How does a nanobody grip a surface where hydrophobic side chains lie among charges and exposed backbone? Covering the greasy parts also strips water from polar neighbours, which then need new partners. This site, built of strands, helices and loops, belongs to a Staphylococcus ribosomal protein eL8/eL30/eS12/Gadd45 domain-containing protein.

Target: MTKEKIFNFLGLAMRARKVKAGESVLLTEIKKQNVKLVILASDASENSIKNIQNKCETYHVPFRIFGTRAELGQSLGKAKRVNVGVTDSGFAKKLKAMIDEYCKE

Starting nanobody: EVQLVESGGGLVQAGGSLRLSCAASGSISDVQYMGWYRQAPGKQRVVVASITSKKEIYYSNSVKGRFTISRDNAKNTVYLQMNSLKPEDTAVYYCWLLLFSQKSYWGQGTQVTVSS

In silico complex, binder last:
């Protein structure tokens, strides 16, 4: 499993409109149970980590650290993104499996 | 449960070096991410350096080239080698780690003071 494959698949999810980005939007969507996986940048601030992680725990949403702000932004065709929420269960399940496979190599 | 113990802080002259350690109780092999953060007086806690389970490393621009993060899985320990220290590096340094279980832990912090 490569980082490129994971970012390409995240880009597919974005083009399919199955991705939300931005902390404010993401916290709201987590609370609504619309988010099935959260990906947080490895260079995220302590406040961002705390806020996202607390919501993920409360609302039982899987959470992973993967990529930098620049890498996540680039994969979405956007400026830097601290956090990304995947809103489709199929994309989320596949992305989580891909990230976990990559990380355990 | 994982407990984190930071050590290696202290008072040092500008231009000097310190090595911080963050020792984890339990298996560090379940760690998804480990990072060093610092909080200067009156500032927010910010990331300094991080390392993933894949040994991918991030450095903030303010420390790049001066600090080195490393990981010793046999000792369940992450290190931060800090060279060419400056007064603006003065802060409490915290270790944070995230497990694949989504549990995370902060250390209690270690003070680093760099005198001019």
């Amino acid at each position: 499993m490569t980082k490129e494959k994971i970012f390409n698949f995240l880009g597919l999810a974005m083009r399919a409109r199955k991705v939300k980005a931005g902390e404010s939007v993401l916290l709201t969507e987590i609370k609504k149970q619309n988010v099935k996986l959260v990906i947080l940048a490895s260079d995220a601030s302590e406040n961002s980590i705390k806020n996202i992680q607390n919501k993920c725990e409360t609302y039982h949403v899987p959470f992973r650290i993967f990529g930098t702000r620049a890498e996540l932004g680039q994969s979405l065709g956007k400026a830097k993104r601290v956090n990304v929420g995947v809103t489709d269960s199929g994309f989320a399940k596949k992305l989580k499996a891909m990230i976990d496979e990559y990380c355990k190599e | 449960e994982v407990q984190l113990v930071e050590s290696g802080g202290g008072l040092v002259q500008a231009g000097g070096s310190l090595r911080l350690s963050c020792a984890a109780s339990g298996s560090i092999s379940d760690v998804q991410y480990m990072g060093w953060y610092r909080q200067a007086p009156g500032k927010q806690r910010v990331v300094v350096a991080s390392i993933t389970s894949k040994k991918e490393i991030y450095y903030s621009n303010s420390v790049k080239g001066r600090f080195t993060i490393s990981r010793d899985n046999a000792k369940n320990t992450v290190y931060l080698q800090m060279n060419s220290l400056k007064p603006e590096d003065t802060a409490v340094y915290y270790c944070w780690l995230l497990l694949f279980s989504q549990k995370s832990y902060w250390g209690q912090g270690t003070q680093v003071t760099v005198s001019s």

Every structure and outcome here is a model's prediction, not a laboratory measurement. Numbering runs sequentially along each chain. Each design makes swaps in the parent sequence, the best binder so far.

## Design 1

Q: Binder Trp96, in CDR3, rests against target Ile49 and Ile65. Does W96M gain or lose affinity?

A: Neither; predicted affinity is about the same, and the parent sequence stays. Methionine only grazes Ile49, while binder Gln32 now leans on Ile65, perhaps compensating.

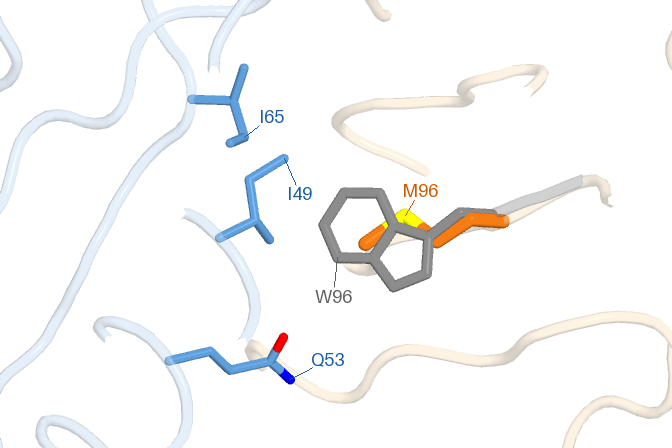
W96M, old side chain gray and new orange, with target Ile49 and Ile65 in blue. In every panel, a dashed line is a polar contact in that particular model; the text counts only contacts that most of the models share.

## Design 2

Q: Binder Tyr33, in CDR1, touches target Ile65 and hydrogen-bonds to Ser42's backbone; binder Lys103 lacks a steady partner. What happens with Y33W and K103R?

A: Predicted binding falls sharply. The model cannot place the binder reliably, so contacts offer no explanation.

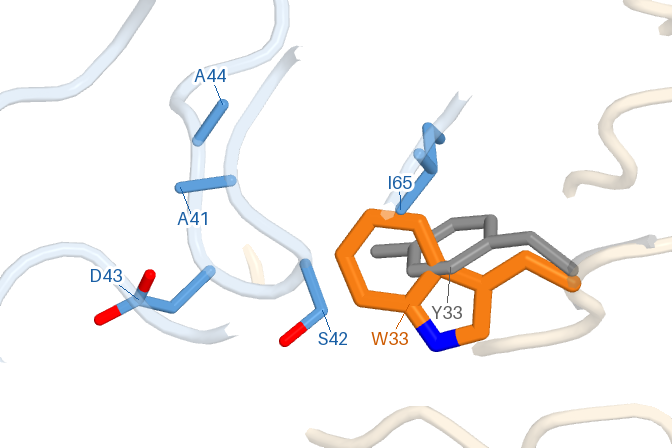
Y33W overlaid on the parent's pose, near target Ser42 and Ile65.

## Design 3

Q: Binder Gln102, in CDR3, lies against target Pro62 and Phe63, hydrogen-bonding to Gln53 and the Val61 and Phe63 backbone. Would Q102G leave this nanobody a better binder or a worse one?

A: Far worse, the model predicts, with no dependable placement. Glycine probably sacrifices side-chain contacts and loosens the loop.

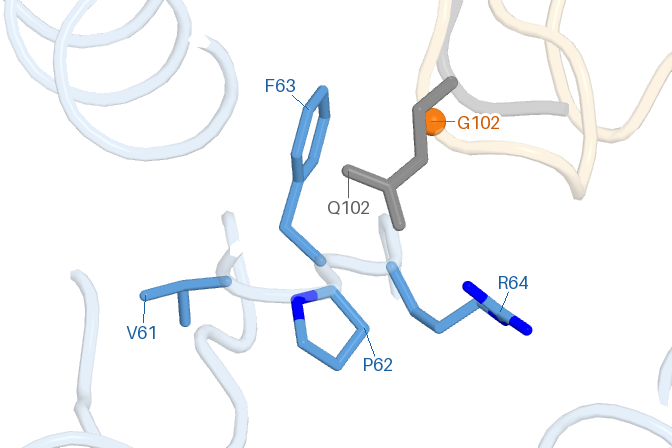
Q102G beside target Val61, Pro62 and Phe63.

## Design 4

Q: Binder Tyr58, in CDR2, contacts target Asp43. How does Y58S stack up against the parent sequence?

A: Roughly level in predicted binding, and it is not kept. Serine hardly reaches Asp43, suggesting the ring contributes little.

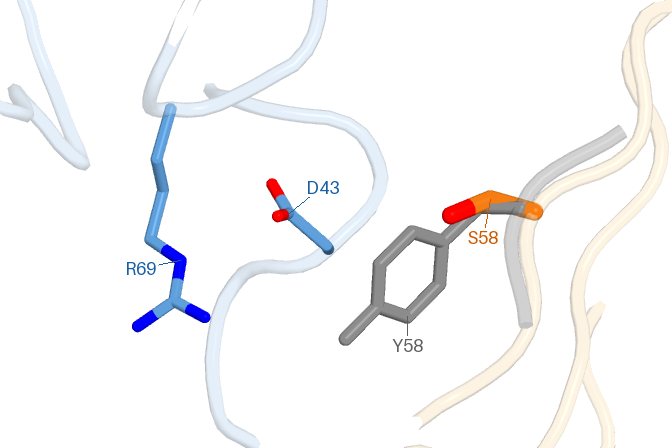
Y58S near target Asp43 and Arg69.

## Design 5

Q: Binder Tyr33 meets target Ser42 and Ile65; CDR2's Lys54 touches target Tyr102 and salt-bridges to Glu105. Does Y33W with K54E gain or lose affinity?

A: It loses predicted affinity heavily, leaving no trustworthy complex. Glutamate may repel Glu105, but neither swap is isolated.

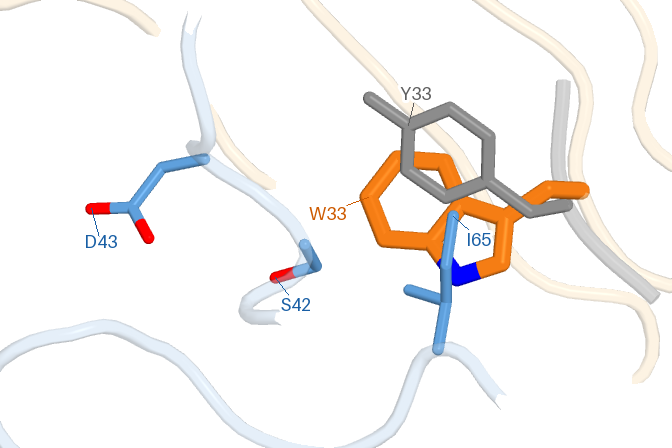
Y33W overlaid on the parent's pose, near target Ser42, Asp43 and Ile65.

## Design 6

Q: Binder Ser53 and Phe100 contact target Cys103, binder Lys54 pairs with target Glu105, and binder Ser104 hydrogen-bonds to target Gln53. What happens with S53Y, K54A, F100W and S104H?

A: Modelled binding drops steeply, and placement is uncertain. Larger rings may crowd the interface, and alanine cannot form the salt bridge.

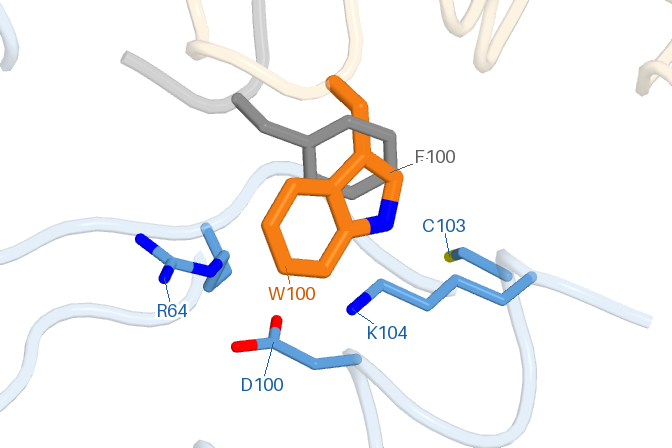
F100W near target Arg64 and Cys103.

## Design 7

Q: Binder Tyr58 touches target Asp43; CDR3's Leu98 covers target Phe63 and Ile65. Would Y58W with L98Q bind better or worse?

A: Far worse, by prediction, with no settled arrangement. Polar glutamine plausibly suits that hydrophobic patch poorly, though tryptophan may share responsibility.

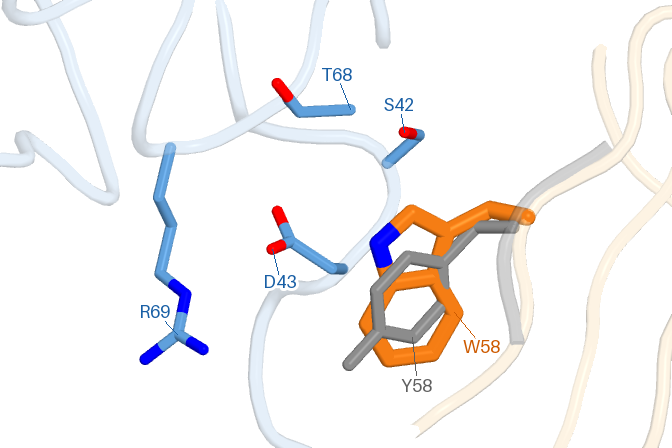
Y58W overlaid on the parent's pose, near target Asp43 and Arg69.

## Design 8

Q: Binder Gln102 runs along target Val61, Pro62 and Phe63. How does Q102D compare?

A: It is ahead in predicted binding and becomes the parent sequence. Aspartate keeps the Pro62 contact and Phe63 backbone bond, adding a salt bridge to target Arg64 that likely helps. Binder Gln32 also bonds to Phe63's backbone, while binder Tyr33 and Glu56 lose some packing.

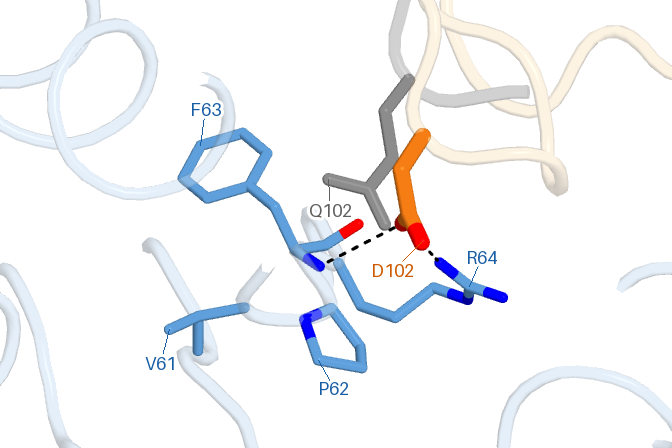
Q102D beside target Pro62, Phe63 and Arg64.

## Design 9

Q: Binder Gln32 bonds to the backbone of target Phe63 and Ile65, residues that binder Leu98 covers. Binder Lys54 meets target Tyr102 and Cys103, and binder Tyr58 meets target Asp43. Do Q32Y, K54N, Y58Q and L98F together gain or lose affinity?

A: They lose much predicted affinity. Without a reliable structure, the cause stays open.

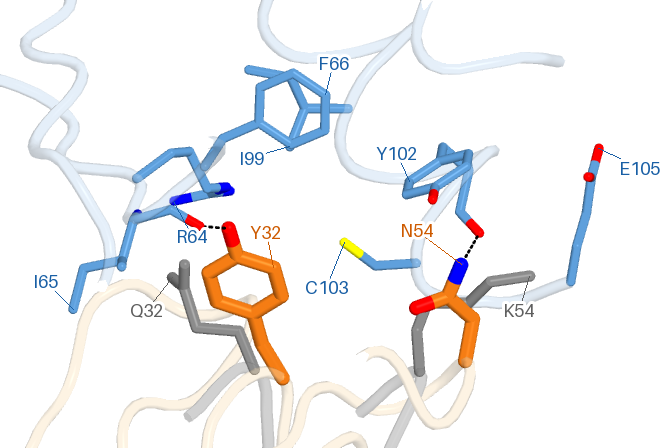
Q32Y and K54N near target Arg64, Ile65 and Tyr102.

## Design 10

Q: Binder Asp30 and Glu56 salt-bridge to target Lys104 and Lys3; binder Tyr33 and Tyr58 touch target Ile65 and Asp43, respectively. What happens with D30N, Y33N, E56A and Y58P?

A: Computed binding decreases greatly, and no clear docking emerges. Lost charges, a lost ring or proline's backbone constraint could each contribute.

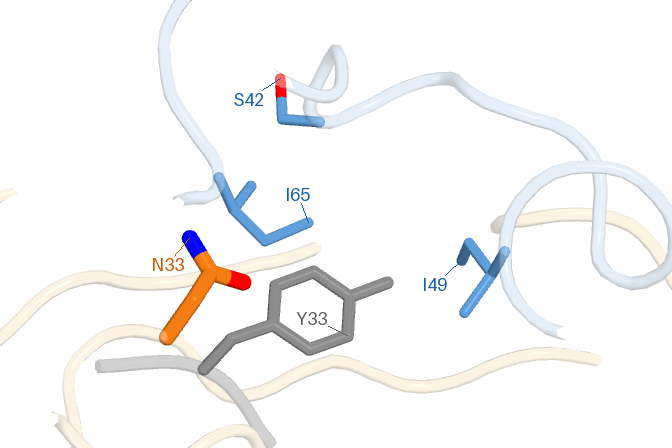
Y33N near target Ser42 and Ile65.

## Design 11

Q: Binder Gln32, in CDR1, leans on target Arg64 and bonds to the backbone on either side. Would Q32Y alone be better or worse?

A: Worse in predicted binding. Tyrosine touches target Arg64 and Cys103 and keeps the Ile65 bond, but loses the Phe63 bond. The binder shifts, and its Glu56 loses the salt bridge to target Lys3. Such losses apparently outweigh new contacts elsewhere.

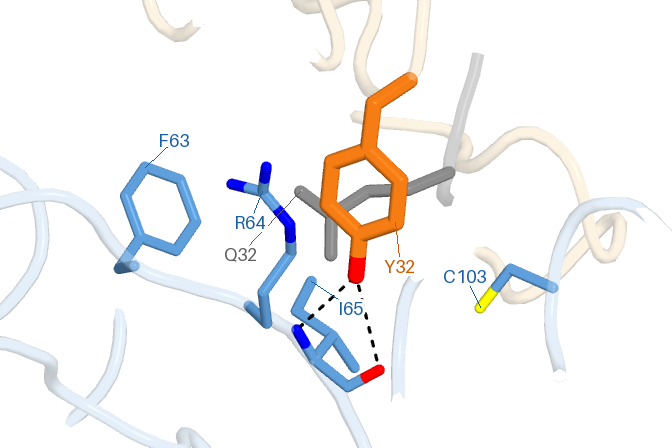
Q32Y near target Phe63, Arg64, Ile65 and Cys103.

## Design 12

Q: Binder Gln32 and Asp102 engage target Phe63 and Arg64. In CDR2, Ser50 grazes target Ser42 and Lys54 meets target Tyr102 and Cys103. How do Q32Y, S50K, K54R and D102Q stack up together?

A: Ahead in predicted binding, so all are kept. In a shifted pose, binder Lys50 hydrogen-bonds to target Ser42's backbone, and binder Arg54 to target Tyr102's backbone and side chain. Binder Gln102 bonds to target Val61, Phe63 and Arg64, while binder Tyr32 reaches target Cys103. Longer hydrogen-bond donors may explain the gain. Since Q32Y alone hurts and D102Q reverses an improvement, context seems to matter.

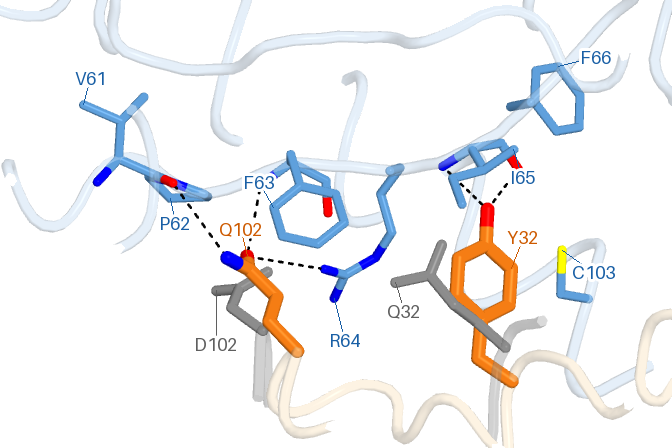
D102Q and Q32Y near target Phe63, Arg64 and Cys103.

## Design 13

Q: Binder Tyr33 contacts target Ile65 and bonds to its backbone; binder Tyr58 touches target Ser42 and Asp43. Does Y33W with Y58H gain or lose affinity?

A: It gains predicted affinity, and both swaps join the parent sequence. Tryptophan keeps the backbone bond and spans Ser42 and Ile65, while histidine retains Asp43. The broader ring may suit this pose, unlike in designs 2 and 5, though its companion swap also differs.

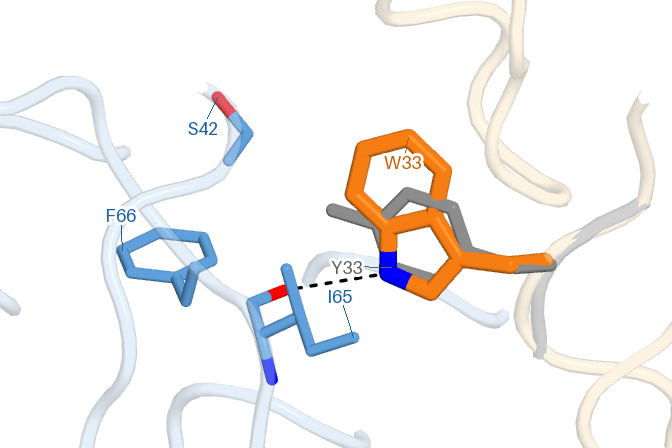
Y33W beside target Ser42, Ile65 and Phe66.

## Design 14

Q: Binder Tyr32 lies against target Arg64 and Cys103; binder Arg54 bonds to target Tyr102's backbone and pairs with Glu105. What happens with Y32S and R54I?

A: Predicted binding plunges, with no convincing placement. Serine probably surrenders packing, and isoleucine cannot pair with a charge.

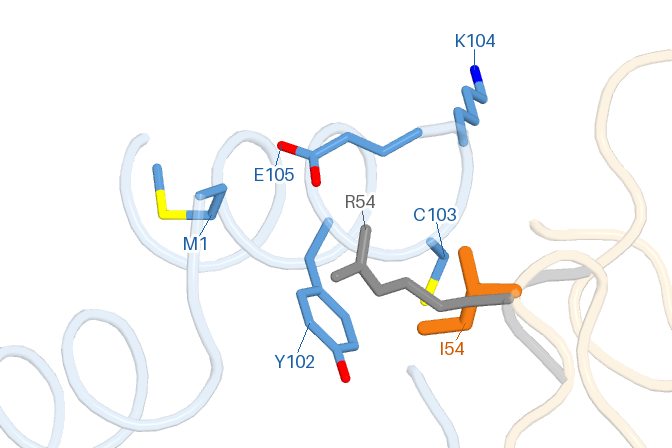
R54I overlaid on the parent's pose, near target Tyr102 and Glu105.

## Design 15

Q: Binder Arg54 holds target Tyr102, Cys103 and Glu105; binder His58 touches target Asp43. Would R54L with H58I be better or worse?

A: Far worse in modelled binding, with the complex unresolved. Because position 58 tolerates serine in design 4, losing arginine is the likelier cause.

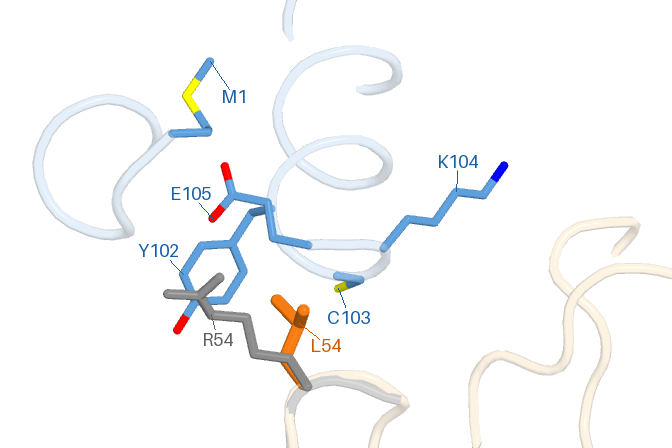
R54L overlaid on the parent's pose, near target Tyr102 and Glu105.

## Design 16

Q: Binder Tyr32 and Phe100 both contact target Arg64 and Cys103; binder Arg54 and His58 meet target Glu105 and Asp43, respectively. How do Y32N, R54D, H58I and F100L compare with the parent sequence?

A: Far behind in predicted binding, with no credible docking. Aspartate may repel Glu105, and the lost rings could compound that.

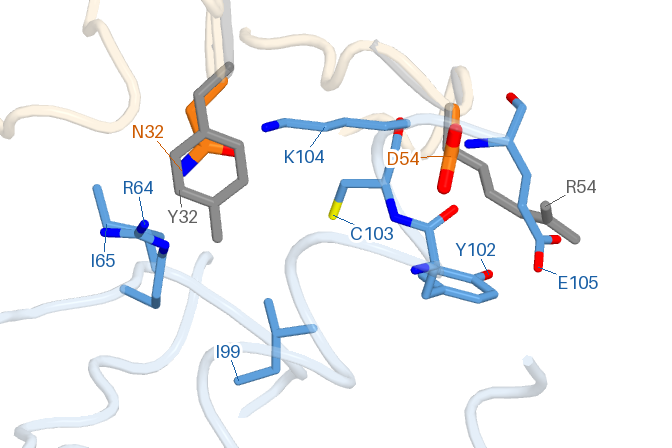
R54D and Y32N overlaid on the parent's pose, near target Arg64, Cys103 and Glu105.

## What this target wants

Design 13 is the overall best, with a confidently modelled interface and far better predicted binding than the start. It carries Q32Y, Y33W, S50K, K54R and Y58H.

Final nanobody: EVQLVESGGGLVQAGGSLRLSCAASGSISDVYWMGWYRQAPGKQRVVVAKITSRKEIHYSNSVKGRFTISRDNAKNTVYLQMNSLKPEDTAVYYCWLLLFSQKSYWGQGTQVTVSS

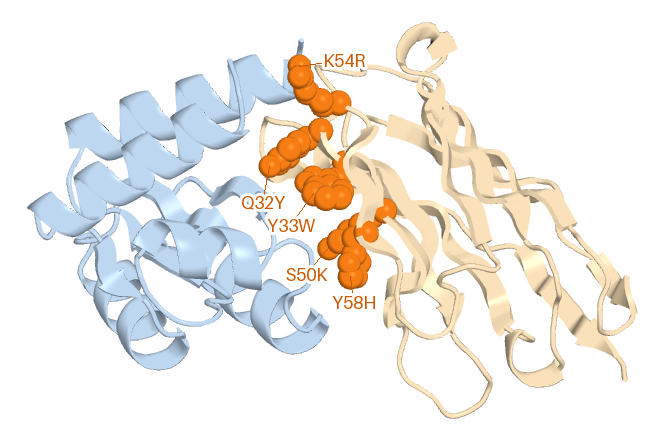
The final complex, target pale blue and binder pale orange, with changed side chains as orange spheres.

The predictions favor covering the target's Phe63 to Ile65 strand with binder Tyr32, Trp33 and Leu98, with Phe100 against target Cys103. Binder position 102 should hydrogen-bond to that strand's backbone, as glutamine or aspartate does. Around this core, they favor binder Lys50 at target Ser42, and binder Asp30, Arg54 and Glu56 opposite target Lys104, Glu105 and Lys3, respectively. Binder positions 58 and 96 appear more forgiving.

They disfavor glycine at binder position 102 and Q32Y on its own. Every design lacking a positive charge at 54 also fares far worse, although each carries other swaps, so that preference, like most here, is inferred from combinations.